# Designing an antibody Fv against threonine synthase

Threonine synthase target, possibly a single domain: MKLLMCLNCNDVFSLDMYEKGCSCGRSKGKYINQQLAEYTGEFALPLGFTNSSLIQAIKHQPNEGMGKEFTAFVIPKNCETFFKRF

Starting Fv: VH: EVQLVESGGGLVQPGGSLRLSCAASEFTISTSHMSWVRQAPGKGLEWVSVIIPSGVTSYADSVKGRFTISRDNSKNTLYLQMNSLRAEDTGVYYCARRDVDDKEYWGQGTLVTVSS VL: DIQMTQSPSSLSASVGDRVTITCQASQDKMIDVNWYQQKPGKAPKLLIFDTSVLQTGVPSRFSASGSGTDFTFTISSLQPEDIATYYCHQSLGGRITFGQGTRLEIK

Binder residues are marked HC (heavy chain) or LC (light chain), and unmarked residues are the target's. Numbering runs sequentially along each chain.

The site combines hydrophobic Leu36, Phe83 and Phe86 with charged residues, including Lys28, Lys77, Lys84, Glu19 and Glu38. The structures and binding effects described here are plausible, but all are computed rather than measured. Each mutant is compared with its parent, the best design so far.

## Mutant 1

HC Ser54 grazes Leu36 and Glu80, while LC Leu92 rests against Glu19 and Lys30. What follows from changing HC Ser54 to Gly and LC Leu92 to His?

Prediction: The mutant ranks better and becomes the parent. LC His92 hydrogen-bonds to Glu19, and HC Gly54 only brushes Glu80. Histidine probably suits these charged surroundings better than leucine, though either replacement could be responsible.

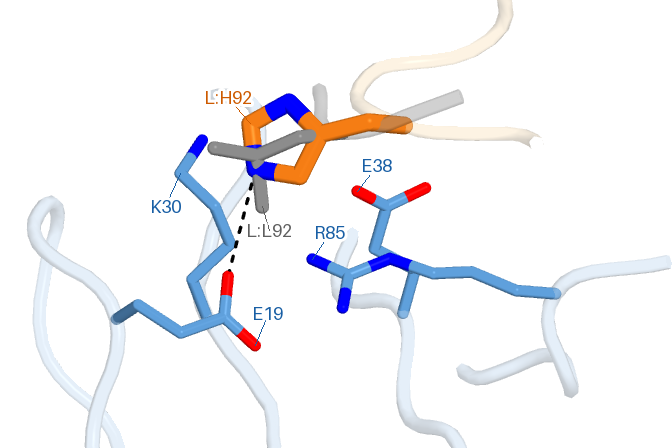
LC Leu92 to His near Glu19 and Lys30, with the old side chain gray, the new one orange and target residues blue. Each close-up shows one of several predicted models, with close polar atoms joined by dashes; only those that persist from model to model count as bonds in the text.

## Mutant 2

HC Arg98 and LC Ser91 both lie against Phe86. How does changing HC Arg98 to Ile and LC Ser91 to Met affect the design?

Prediction: Predicted binding is far weaker, and no reliable complex emerges. The replacements may distort the pocket around Phe86.

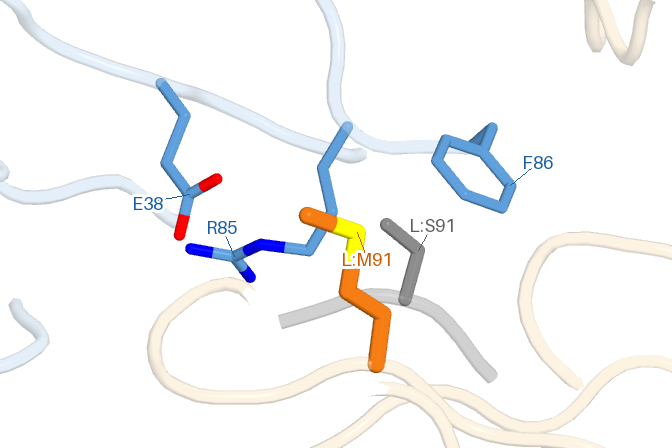
LC Ser91 to Met, beside Arg85 and Phe86.

## Mutant 3

LC Asp50 contacts Gly41 and Glu42 and salt-bridges Lys84, while LC Ile96 touches Phe86. What about LC Asp50 to Gly with LC Ile96 to Tyr?

Prediction: This pair ranks far worse, with no dependable placement. Glycine cannot keep the salt bridge, and tyrosine may crowd Phe86.

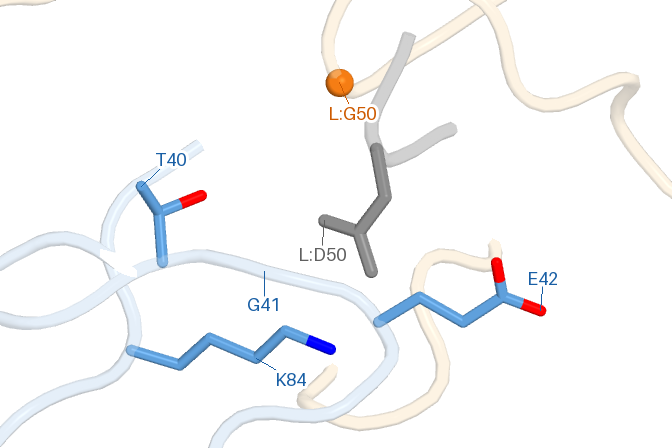
LC Asp50 to Gly, with Gly41, Glu42 and Lys84.

## Mutant 4

HC Val50 touches Phe86, and the LC Gly93 backbone hydrogen-bonds to Glu38. What do HC Val50 to Thr and LC Gly93 to Pro do?

Prediction: Much weaker binding is predicted, and the geometry is uncertain. Proline lacks a backbone NH, so it probably forfeits the bond to Glu38.

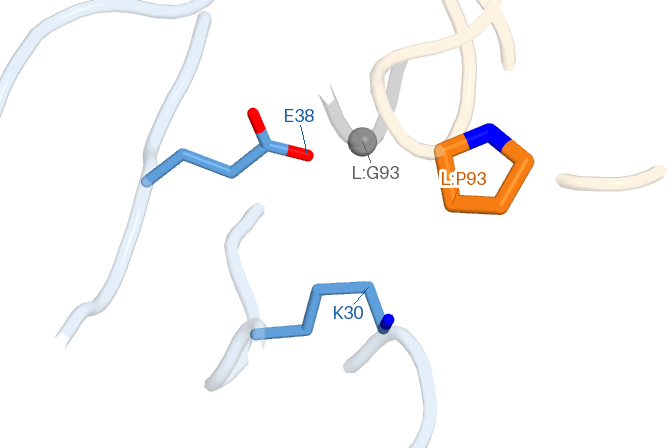
LC Gly93 to Pro, near Lys30 and Glu38.

## Mutant 5

LC Asn34 lightly contacts Phe86, and LC Gly93 bonds to Glu38. How does LC Asn34 to Tyr with LC Gly93 to Leu fare?

Prediction: It ranks far worse and cannot be placed reliably. Added bulk may be responsible, but no contacts are available to confirm this.

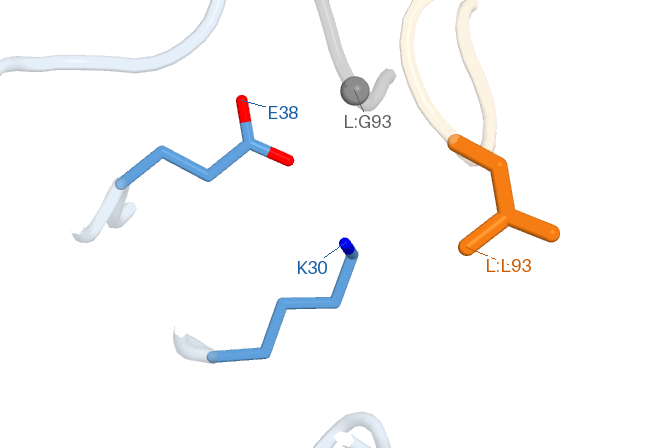
LC Gly93 to Leu, near Lys30 and Glu38.

## Mutant 6

HC Ser35 skims Phe86, and LC Val53 leans on Glu42. What comes of HC Ser35 to Pro and LC Val53 to Thr?

Prediction: Predicted binding is weaker. HC Pro35 meets Phe86 and LC Thr53 hydrogen-bonds to Glu42, but HC Val50 leaves Phe86, and bonds to Glu19 and Gly41 disappear. Proline may disturb the strand supporting the pocket.

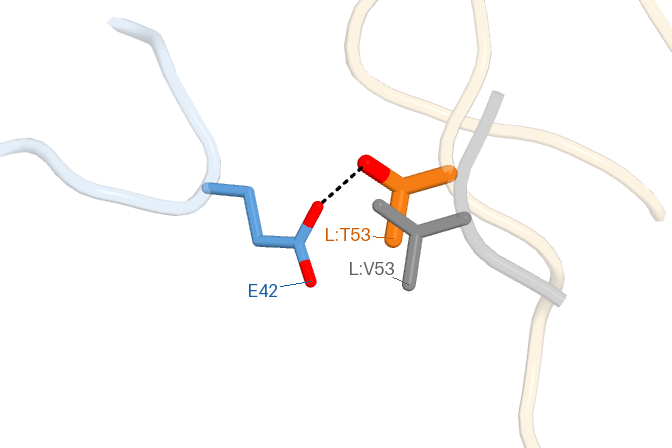
LC Val53 to Thr, beside Glu42.

## Mutant 7

HC Ser35 just reaches Phe86, while LC Ile96 sits against it. What is the effect of HC Ser35 to Gly and LC Ile96 to Ala?

Prediction: Stronger binding is predicted, and both replacements carry forward. HC Gly35 makes no steady contact, and LC Ala96 still touches Phe86. That residue gains packing from LC His89 and a hydrogen bond from LC Ser91 to its backbone, suggesting that smaller neighbors let it settle in.

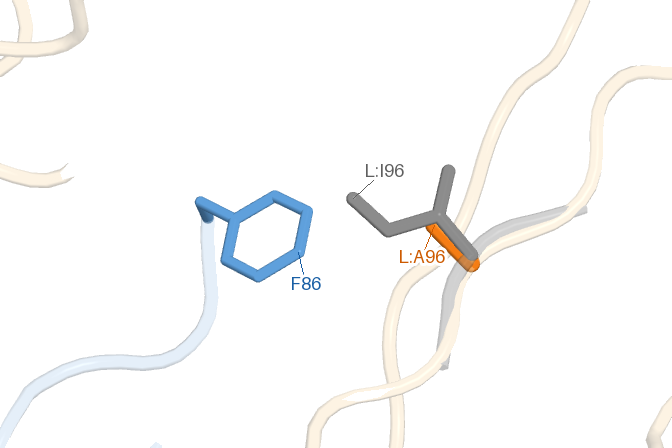
LC Ile96 to Ala, beside Phe86.

## Mutant 8

HC Gly54 and LC Ile31 make glancing contact with Glu80 and Lys28, respectively. What happens with HC Gly54 to Tyr and LC Ile31 to Tyr?

Prediction: The mutant ranks far worse, without a trustworthy structure. One or both rings may be too large for these loop positions.

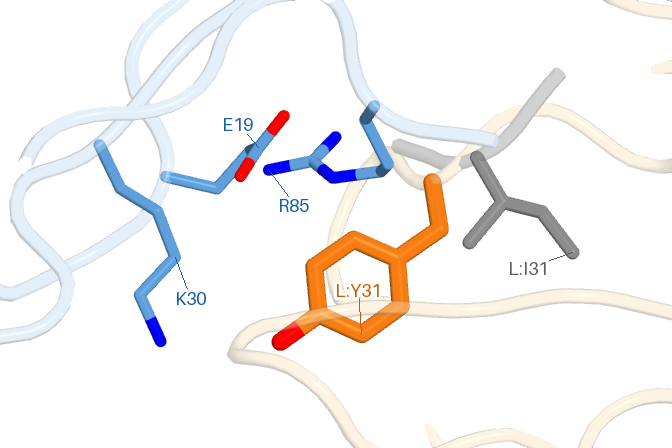
LC Ile31 to Tyr, with Glu19, Lys30 and Arg85.

## Mutant 9

LC Gly93 bonds to Glu38, and LC Gly94 brushes Glu38 and Phe86. How do LC Gly93 to Tyr and LC Gly94 to Arg perform together?

Prediction: Predicted binding is far weaker, and the arrangement is unresolved. Losing both glycines may restrict the shapes this loop can take.

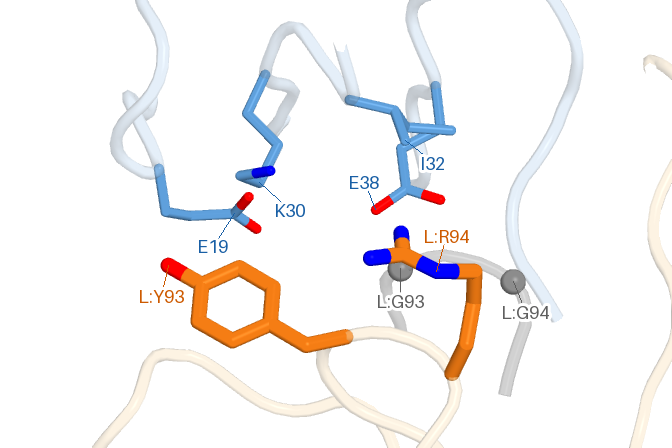
LC Gly93 to Tyr and LC Gly94 to Arg, near Lys30, Ile32 and Glu38.

## Mutant 10

LC Lys29 grazes Glu19 and Arg85, while LC His92 hydrogen-bonds to the former and rests on the latter. What about LC Lys29 to Leu with LC His92 to Lys?

Prediction: The pair ranks far worse and yields no convincing complex. Lysine could pair with Glu19, but Lys30 and Arg85 may repel it.

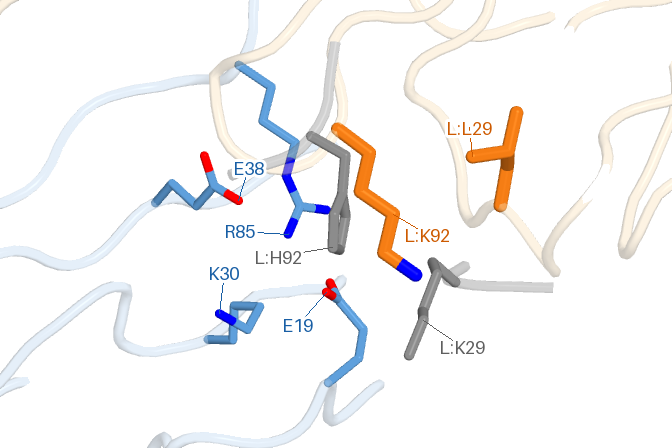
LC His92 to Lys and LC Lys29 to Leu, overlaid on the parent's pose near Glu19, Lys30 and Arg85.

## Mutant 11

HC Pro53 skims Asn78 and Glu80, and LC Gly94 skims Glu38 and Phe86. What results from HC Pro53 to Arg and LC Gly94 to Leu?

Prediction: Predicted binding is stronger, making this the new parent. HC Arg53 lies along Asn78 and Glu80 and hydrogen-bonds to the Asn78 backbone. LC Leu94 nestles against Ile32 and Phe83. Each appears to match its surroundings, one polar and one hydrophobic, but their contributions cannot be separated.

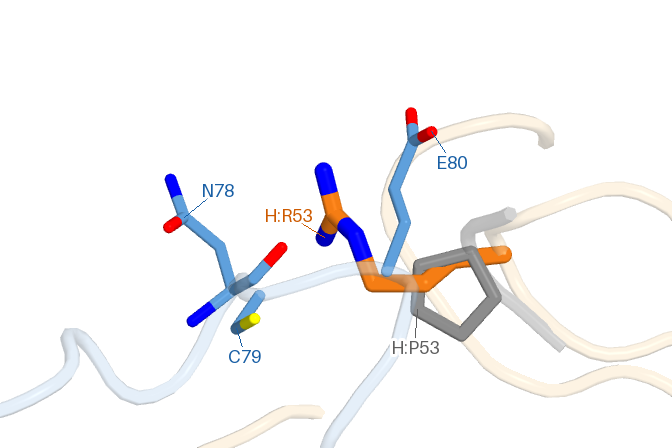
HC Pro53 to Arg, with Asn78, Cys79 and Glu80.

## Mutant 12

LC Met30 touches Glu19, Lys20 and Lys28 and bonds through its backbone to Arg85. LC Asp50 salt-bridges Lys84. What do LC Met30 to Asp and LC Asp50 to Asn bring?

Prediction: The design ranks far worse. LC Asp30 salt-bridges Lys28 and LC Asn50 hydrogen-bonds to Thr40, but their links to Arg85 and Lys84 vanish, as does the LC His92 bond to Glu19. These losses probably outweigh the gains.

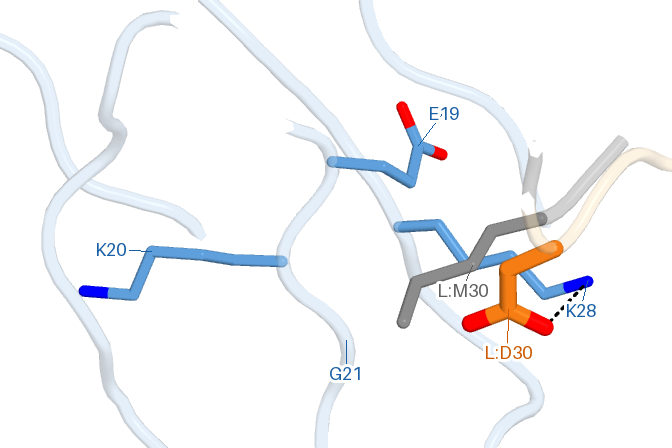
LC Met30 to Asp, near Glu19, Lys20 and Lys28.

## Mutant 13

HC Val50 contacts Phe86, and LC Val53 contacts Glu42. Where do HC Val50 to Leu and LC Val53 to Ala leave the design?

Prediction: It ranks about the same, so the parent stays. Both contacts persist, suggesting tolerance for modest changes in size.

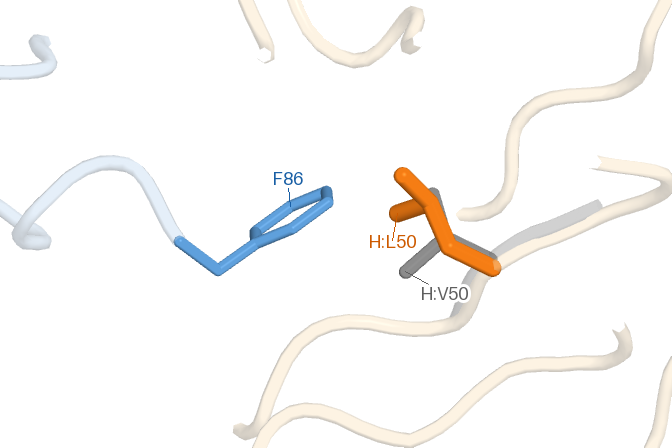
HC Val50 to Leu, beside Phe86.

## Mutant 14

HC Gly54 brushes Glu80, while LC Asp32 salt-bridges Lys28 and hydrogen-bonds to Thr40 and the Gly41 backbone. What follows HC Gly54 to Met and LC Asp32 to Ser?

Prediction: Weaker binding is predicted. HC Met54 reaches Leu36 and Glu80, but LC Ser32 retains only Thr40. The missing charge opposite Lys28 is a plausible cause.

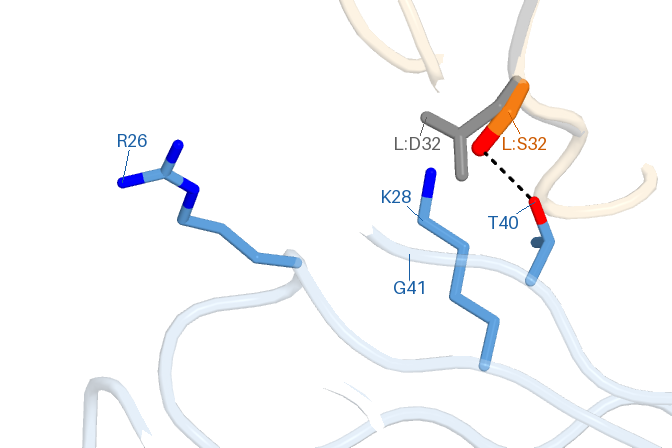
LC Asp32 to Ser, with Lys28, Thr40 and Gly41.

## Mutant 15

HC Gly54 borders Glu80, and LC Leu94 rests on Ile32 and Phe83. How does HC Gly54 to Gln with LC Leu94 to Gln compare?

Prediction: It ranks far worse, although HC Gln54 hydrogen-bonds to the Glu80 backbone and LC Gln94 to Glu38. The new bonds apparently cannot repay lost hydrophobic packing, including that of HC Val56 on Leu36.

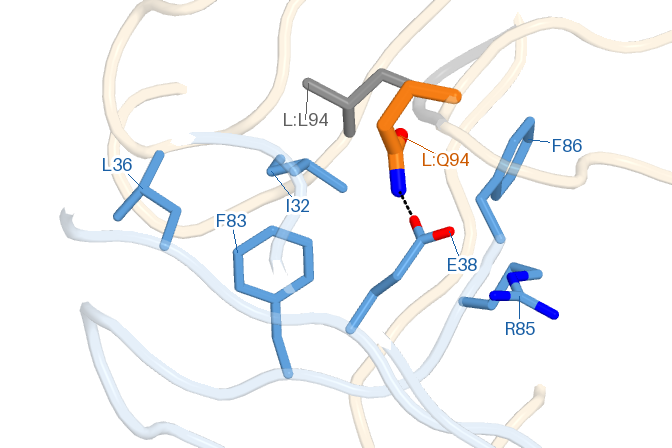
LC Leu94 to Gln, near Ile32, Glu38 and Phe83.

## Mutant 16

LC Val53 touches Glu42, and the LC Gly93 backbone bonds to Glu38. What happens with LC Val53 to His and LC Gly93 to His?

Prediction: Predicted binding is essentially unchanged, and the parent is retained. LC His53 hydrogen-bonds to Glu42. LC His93 keeps the Glu38 bond, bonds to Lys30 and touches Ile32, so glycine is not essential here. The added bonds may merely replace bonds to water.

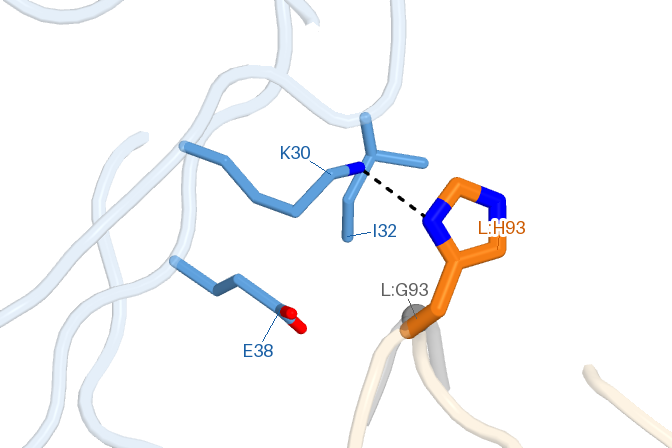
LC Gly93 to His, with Lys30, Ile32 and Glu38.

## Mutant 17

HC His33 lies against Phe83 and Phe86, and HC Val56 against Leu36. What about HC His33 to Met and HC Val56 to Phe?

Prediction: The mutant ranks roughly level, and neither replacement is kept. Both positions retain their partners, though LC Leu94 loses Ile32. Packing may matter more here than residue identity.

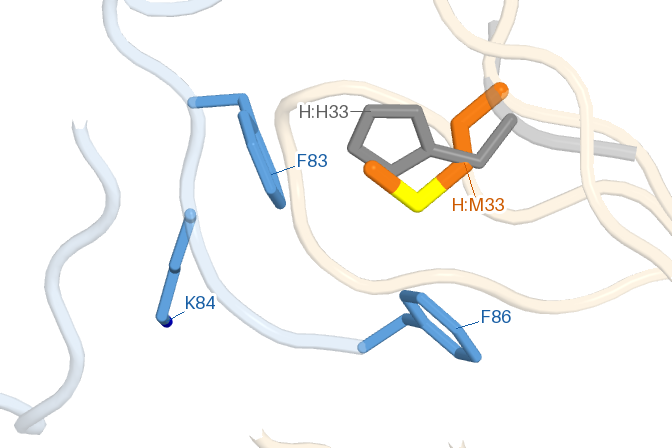
HC His33 to Met, beside Phe83 and Phe86.

## The best design and what the target favors

Mutant 11 is best overall, ranking far better than the start, with a moderately confident modelled interface. It carries HC Ser35 to Gly, HC Pro53 to Arg, HC Ser54 to Gly, LC Leu92 to His, LC Gly94 to Leu and LC Ile96 to Ala.

Final Fv: VH: EVQLVESGGGLVQPGGSLRLSCAASEFTISTSHMGWVRQAPGKGLEWVSVIIRGGVTSYADSVKGRFTISRDNSKNTLYLQMNSLRAEDTGVYYCARRDVDDKEYWGQGTLVTVSS VL: DIQMTQSPSSLSASVGDRVTITCQASQDKMIDVNWYQQKPGKAPKLLIFDTSVLQTGVPSRFSASGSGTDFTFTISSLQPEDIATYYCHQSHGLRATFGQGTRLEIK

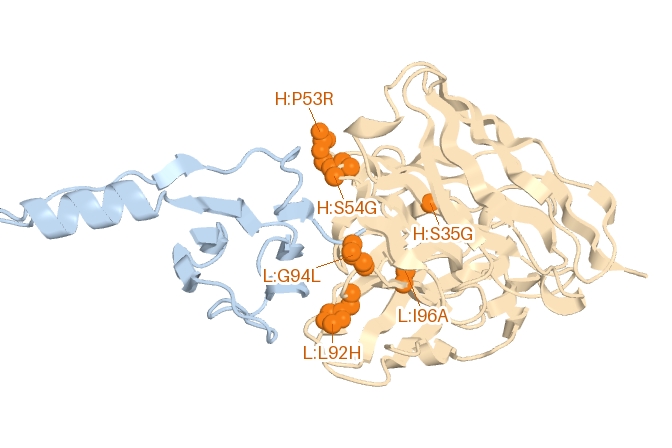
The final complex, with the target pale blue, the binder pale orange and side chains that differ from the start as orange spheres.

The predictions favor a roomy pocket for Phe86, lined by HC His33, HC Val50, HC Arg98, LC His89 and LC Ser91, with small residues at HC 35 and LC 96. They also favor hydrophobic side chains at HC 52, HC 56 and LC 94 to cover Ile32, Leu36 and Phe83.

Around this core, the preferred design sets LC Asp32 against Lys28, HC Asp101 against Lys77, and LC Asp50 and HC Asp102 against Lys84. LC His92, HC Arg53 and the LC 93 backbone supply hydrogen bonds to Glu19, Asn78 and Glu38, respectively.

Because replacements came in pairs, individual effects remain inferences. Still, the predictions argue against removing the acids at LC 32 or LC 50, crowding Phe86, enlarging HC 54, making LC 94 polar, or placing proline at HC 35 or LC 93.